The target is an organic solvent tolerance-like N-terminal domain-containing protein from a Pseudobdellovibrionaceae bacterium: MIKIISAISTLVFATSAFAGNRAIELSVDLSLNGKHIMSPTILMKDGEKTTVTSGHGADRTYMEVIATEKTLNNKKAVHMNFVVGTFTASGRKTVLASSTLITRDNNRGEIQTTEKDGETVVISAKPTMK

The starting binder is a nanobody: QVQLVESGGGLVQTGDSLRLSCAASGRTFSLRLMGWFRQAPGKERELVAAITRNGRTRYYADFAKGRFTISRDNAKNMLYLRMSSLKPEDTAVYYCAAARREIIYEIDDLFQYWGQGTQVTVSS

Computed backbone of the complex, before any changes:
């Protein structure tokens, strides 16, 4: 049984399960329009998509993450794709931002995206290869 | 075919602000991601901040968050870094860099164009 906890230091396992031997831990902070939304710690398999959801009903925010180990010039790096969005009243997903970041292992960085007409999405992420 | 020239470095005191500028010339419309790197003596060069061509997506290293602001003016072919609340540990040579791709990458090998660097020294 996997629990999803929307607290600041939440460990989340993807239910699609690990298929390989290597894992990536992501420490992520997400803010929308200046408001903190979630701070999950995600343990995920290299290359698998993990989704974390925070909030209730029509006010839910989701974040999809794919993280992949890379070796660039003999240095370890993590390629991270983020998709952040919300839900309409009917429950349909709406994408607010899609961002790609490549960082070195254990380096925290912050991506700030201002979408046309108002949505500001701030993602802070630190990958740790396990 | 692209040249990047930094300016605005110098000696400042702890707590001061400083604005770095980078003038791009040549085939500048092909520049996508632009950023600032820094290198202190004895340390690896590290990404400080990066910004996409349309200016809507910006990256900051953890040490820069809340203190540094990256911006660009495509009409003038300028990139800027405003640094505030400067600390002695910000002492470094600061480099302007540019890439033909829009992926934010912290790894300096993925940037194709580089300036010569400008020294920033922050005294106690």
């Amino acid at each position: 049984m996997i629990k999803i906890i929307s607290a600041i230091s939440t460990l989340v396992f993807a239910t699609s399960a690990f298929a390989g031997n290597r894992a990536i831990e992501l420490s992520v902070d997400l803010s929308l329009n200046g408001k903190h939304i979630m701070s999950p710690t995600i343990l995920m398999k290299d290359g698998e998509k993990t989704t974390v959801t925070s909030g209730h009903g029509a006010d839910r925010t989701y974040m999809e993450v794919i993280a992949t180990e890379k070796t660039l010039n003999n240095k370890k790096a993590v390629h991270m794709n983020f998709v952040v969005g919300t839900f309409t009243a009917s429950g349909r997903k709406t994408v607010l931002a899609s961002s790609t970041l490549i960082t070195r292992d254990n380096n925290r960085g912050e991506i700030q995206t201002t979408e046309k007409d108002g949505e500001t999405v701030v993602i802070s992420a630190k990958p740790t290869m396990k | 075919q692209v040249q990047l020239v930094e300016s605005g470095g110098g000696l400042v005191q702890t707590g001061d602000s400083l604005r770095l500028s980078c003038a791009a010339s040549g085939r500048t419309f092909s520049l996508r991601l632009m950023g600032w790197f820094r290198q202190a003596p004895g340390k690896e060069r590290e990404l400080v901040a990066a910004i996409t061509r349309n200016g809507r997506t910006r990256y900051y290293a953890d040490f820069a968050k809340g203190r540094f602001t990256i911006s660009r003016d495509n009409a003038k072919n300028m990139l800027y870094l405003r640094m505030s609340s400067l600390k002695p540990e910000d002492t470094a040579v600061y480099y302007c860099a540019a890439a033909r791709r829009e992926i934010i990458y912290e790894i300096d090998d993925l940037f194709q164009y580089w300036g010569q660097g400008t020294q920033v020294t922050v005294s106690s």

The site consists mainly of target strands and their connecting loops. The binder's CDR2 and adjoining framework pair backbone to backbone with target E110, Q112 and T114, while CDR3 pairs with target I102 and reaches target L72 and N73. Numbering is sequential along each chain, and residues belong to the binder unless marked as the target's.

Every structure and binding effect described here is a computational prediction, not a measurement. Each mutant is built on and compared with the incumbent, the best design so far.

## Mutant 1: T57S/E106L

T57 in CDR2 hydrogen-bonds to target T113. E106 in CDR3 pairs with the backbone of target I102 and hydrogen-bonds to target R104 and N107. For this variant, predicted affinity falls sharply. No reliable pose emerges. Leucine cannot form side-chain hydrogen bonds, a plausible cause, though T57S may contribute.

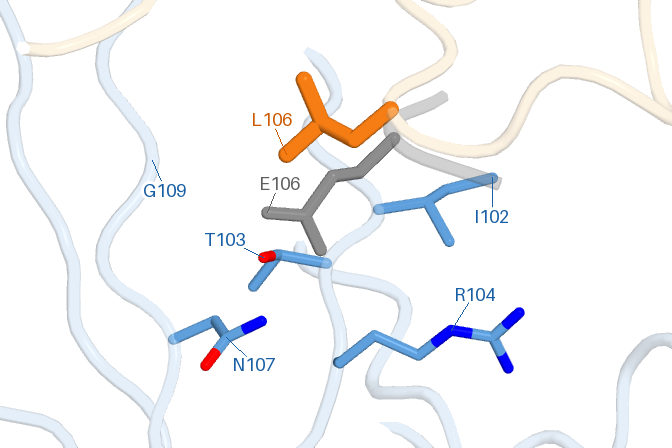
E106L beside target I102, R104 and N107, with the old side chain gray, the new one orange and target residues blue. Each close-up shows one of several predicted models, with close polar atoms joined by dashes; the text goes by what most predictions agree on, which may be fewer bonds.

## Mutant 2: R58N/Y59E

In CDR2, R58 pairs with the backbone of target Q112, and Y59 rests on target L101 and G109. Put simply, the pair is predicted to make the binder stick far less tightly. Its placement becomes uncertain, perhaps because a charge replaces a ring on a nonpolar patch.

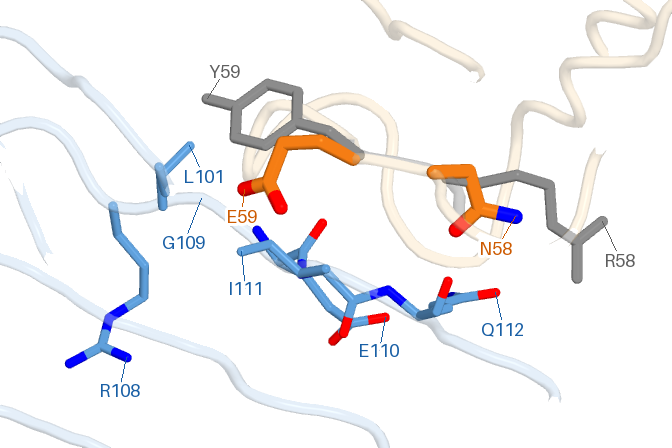
Y59E/R58N, laid onto the earlier pose, near target L101, G109 and Q112.

## Mutant 3: R58S/E106L/I107R

R58 and E106 pair with the target backbone, and I107 in CDR3 lies against target L72. Modelled binding goes down steeply, and no dependable complex forms. Besides the lost carboxylate at 106, R107 may be repelled by target K75 and R104.

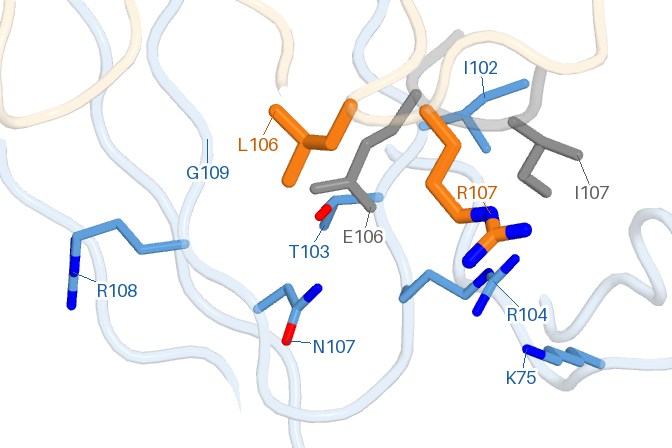
E106L/I107R near target K75, R104 and N107.

## Mutant 4: Y59F/E106D

Y59 covers target L101 and G109, while E106 bonds to target I102, R104 and N107. Predicted affinity rises greatly, and this mutant becomes the incumbent. F59 keeps the ring's contacts, and D106 keeps the hydrogen bonds. T57 and I104 now meet target I111, and I107 reaches target R104. A shorter acid and a less polar ring may seat the loops more closely, but their contributions cannot be separated.

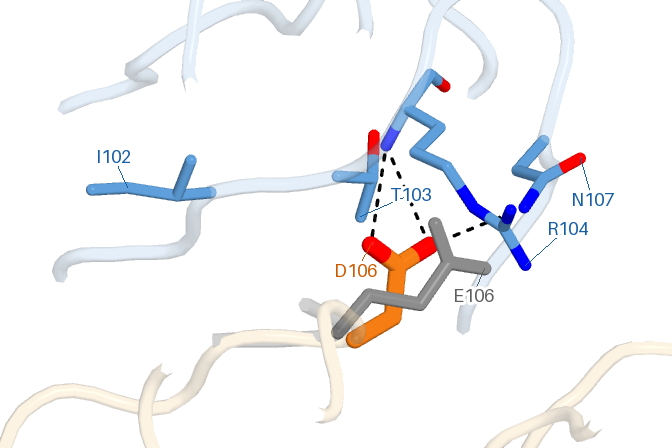
E106D beside target I102, T103, R104 and N107.

## Mutant 5: T57I/F59Y

T57 touches target I111, and F59 touches target L101 and G109. These replacements are expected to loosen binding greatly. The pose shifts, and neither position holds a steady contact. Since tyrosine fits in the starting design, the bulkier I57 is a suspect, although the restored hydroxyl may also cost.

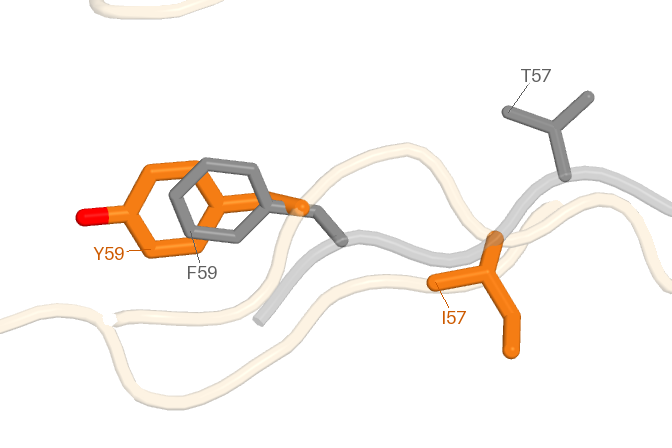
F59Y/T57I, with the old binder laid onto the new pose and no target residue close enough to draw.

## Mutant 6: R56L/R58Y/Y105F

R56 in CDR2 bonds to the backbone of target T114 and leans on target K116. R58 pairs with target Q112, and Y105 in CDR3 contacts target I102. Computed binding goes down sharply. Backbone pairing and the target I102 contact survive, but L56 no longer reaches target K116, and Y60 loses target Q112. These modest changes do not fully explain the drop.

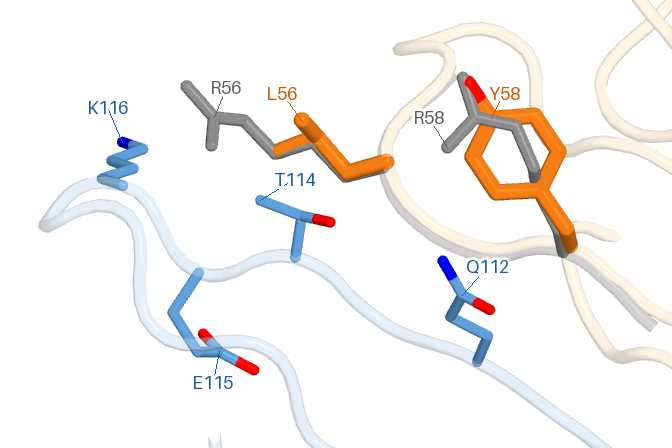
R56L/R58Y near target Q112, T114 and K116.

## Mutant 7: T57N/I107Y/D109L

T57 sits against target I111, I107 against target L72 and R104, and D109 in CDR3 against target N73. For this variant, predicted affinity falls steeply. No trustworthy pose results. Adding a bulky ring and removing an acid near a basic patch are both possible causes.

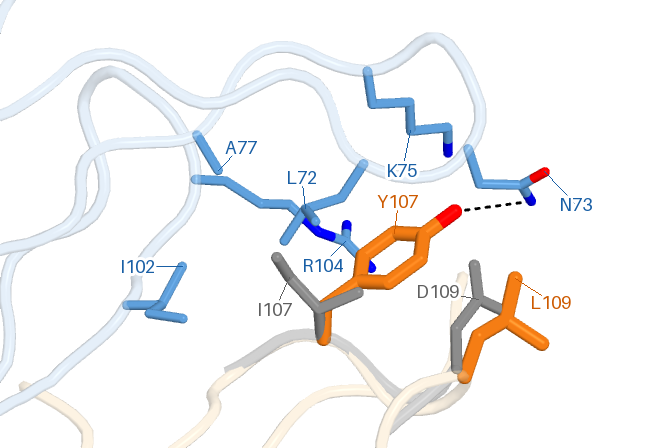
I107Y/D109L near target L72, N73, K75 and R104.

## Mutant 8: F59Q/Y105A/D109T

F59 contacts target L101 and G109, Y105 contacts target I102, and D109 contacts target N73. The mutant is predicted to stick less tightly. Q59 gains a hydrogen bond to the backbone of target I102, and T109 bonds to target N73 through its own backbone. However, I104 loses its pairing with target I102 and its contact with target L101, which probably outweighs the gains.

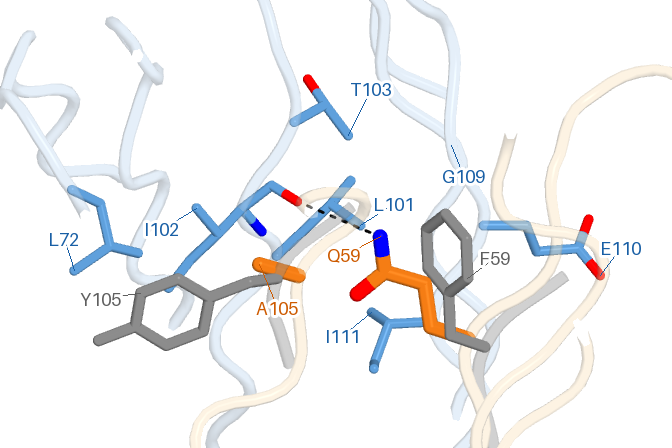
F59Q/Y105A near target L72, L101, I102 and I111.

## Mutant 9: T57I/Y105D/D109E

The original residues touch target I111, I102 and N73, respectively. Modelled binding goes down by a large margin. E109 forms a salt bridge with target K75, but I57 only grazes the target, and D105 sets a charge against target I102. That mismatch, or a poor fit of isoleucine at 57, may be responsible.

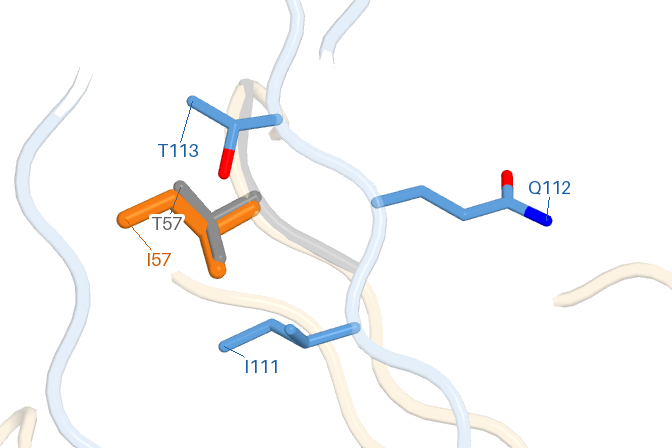
T57I beside target I111, Q112 and T113.

## Mutant 10: R58Y/I104P/D108L

R58 pairs with target Q112. In CDR3, I104 pairs with target I102 and nestles against target L101 and I111, while D108 forms a salt bridge with target K75. Predicted affinity falls sharply, leaving no credible pose. Proline lacks a backbone NH and probably disrupts strand pairing, while L108 cannot keep the salt bridge.

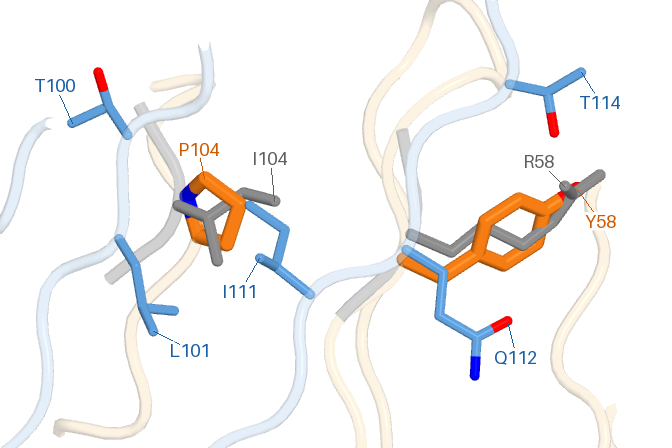
I104P/R58Y near target L101, I111 and Q112.

## Mutant 11: F29S/R32L/I104V

F29 and R32 in CDR1 make no lasting target contact, whereas I104 engages target L101, I102 and I111. The mutant is expected to stick more tightly and becomes the incumbent. V104 preserves those contacts, and I103 gains target T100. Valine suits a strand and may fit more neatly, but the CDR1 replacements, still without steady contacts, could act indirectly.

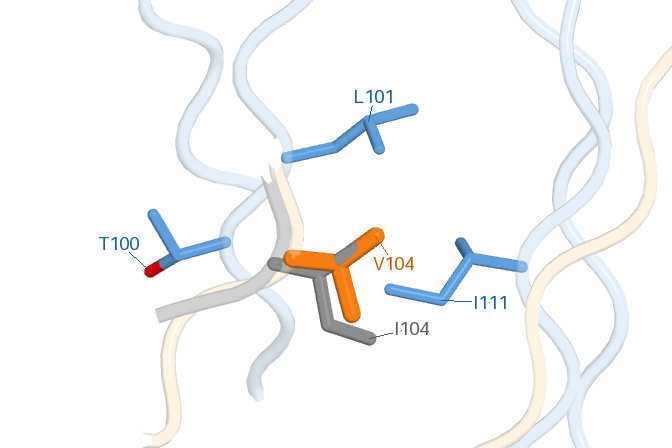
I104V beside target T100, L101 and I111.

## Mutant 12: I103A/D106F

I103 in CDR3 covers target T100 and I102, and D106 bonds to target I102, R104 and N107. Computed binding goes down greatly. A103 hardly reaches the target. F106 keeps the backbone pairing and spreads over target L101, I102, T103 and G109, but loses the bonds to target R104 and N107. Nonpolar contact here seems a poor substitute for them, although the shortened residue 103 may share the blame.

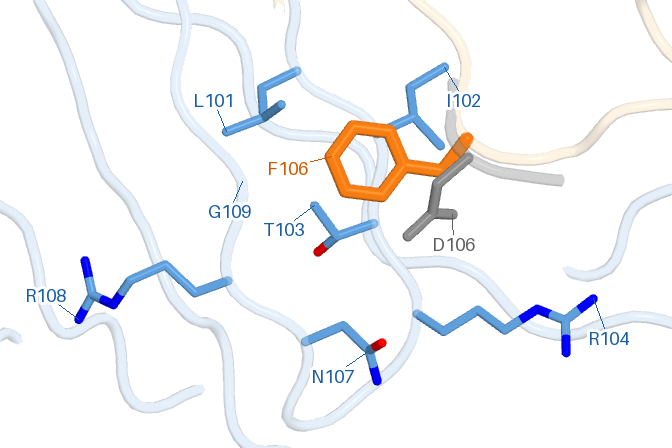
D106F near target L101, T103, R104 and N107.

## Mutant 13: R58L/I103Y

R58 pairs with target Q112, and I103 touches target T100 and I102. For this variant, predicted affinity falls. L58 retains the pairing, while Y103 contacts only target T100. Losing target I102 may matter, but any cost of removing the arginine is not evident from the contacts.

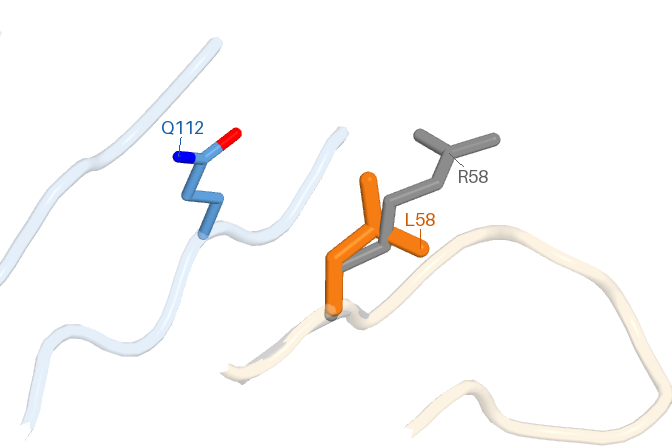
R58L beside target Q112.

## Mutant 14: G55R/I107D/L110Y

G55 in CDR2 has no stable target contact, while I107 and L110 in CDR3 both rest on target L72. The binder is predicted to stick more tightly, so this mutant becomes the incumbent. D107 keeps target L72, meets target R104 and forms a salt bridge with target K75, and Y105 gains target L72 and A77. R55 makes no steady contact, and Y110 only brushes target L72. Charge complementarity at 107 is the likeliest explanation, though it is not tested alone.

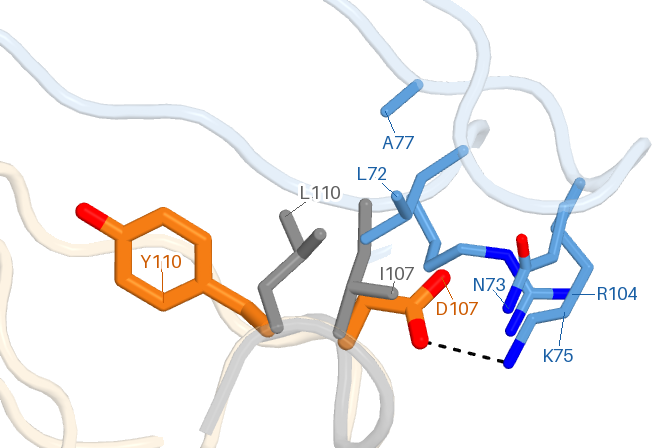
I107D/L110Y near target L72, K75 and R104.

## Mutant 15: R58N/V104F/D106S

R58 pairs with target Q112, V104 sits against target L101 and I111, and D106 bonds to target I102, R104 and N107. Modelled binding goes down steeply, with no convincing pose. Phenylalanine may crowd position 104, and serine may be too short to replace the acid.

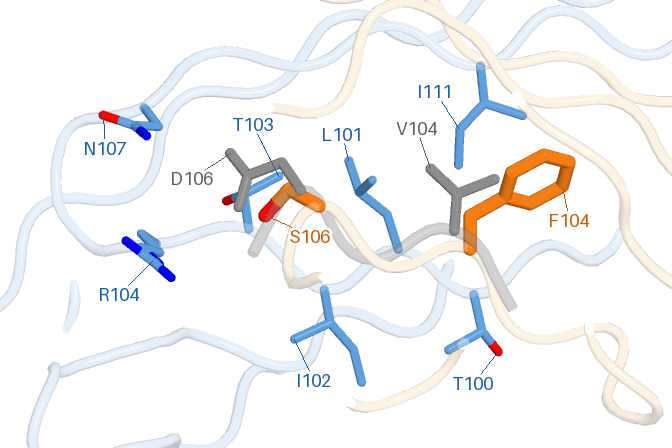
D106S/V104F near target L101, R104, N107 and I111.

## What the target wants

The best design is mutant 14, which carries F29S/R32L/G55R/Y59F/I104V/E106D/I107D/L110Y. It has a confidently modelled interface and is predicted to bind far better than the start.

Its sequence is: QVQLVESGGGLVQTGDSLRLSCAASGRTSSLLLMGWFRQAPGKERELVAAITRNRRTRFYADFAKGRFTISRDNAKNMLYLRMSSLKPEDTAVYYCAAARREIVYDDDDYFQYWGQGTQVTVSS

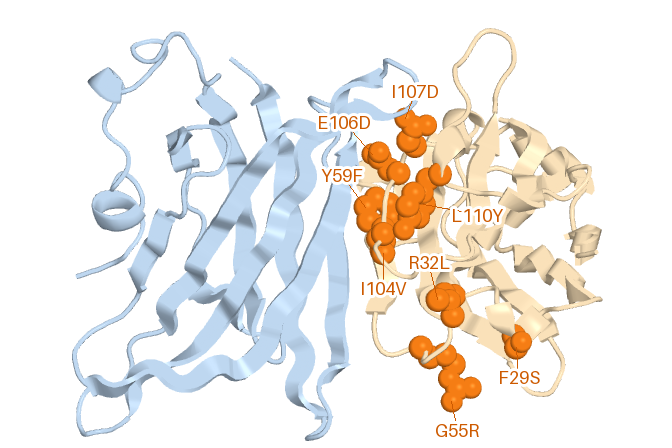
The final complex, with the target pale blue, the binder pale orange and side chains that differ from the start as orange spheres.

The predictions favor preserving backbone pairing on both sides of the site: R56, R58 and Y60 with target T114, Q112 and E110, and V104 and D106 with target I102. The nonpolar surface around target L101, I102 and I111 suits threonine at 57, phenylalanine at 59, isoleucine at 103, valine at 104 and tyrosine at 105. The polar edge suits acids, with D106 hydrogen-bonding to target R104 and N107, and D107, D108 and D109 gathering around target K75. Framework K65 adds a salt bridge with target E110.

The predictions disfavor mutants that remove the acid at 106, 108 or 109, put proline or a ring at 104, introduce acids at 59 or 105, or replace T57 or R58. Because every mutant combines replacements, each single-position preference remains an inference.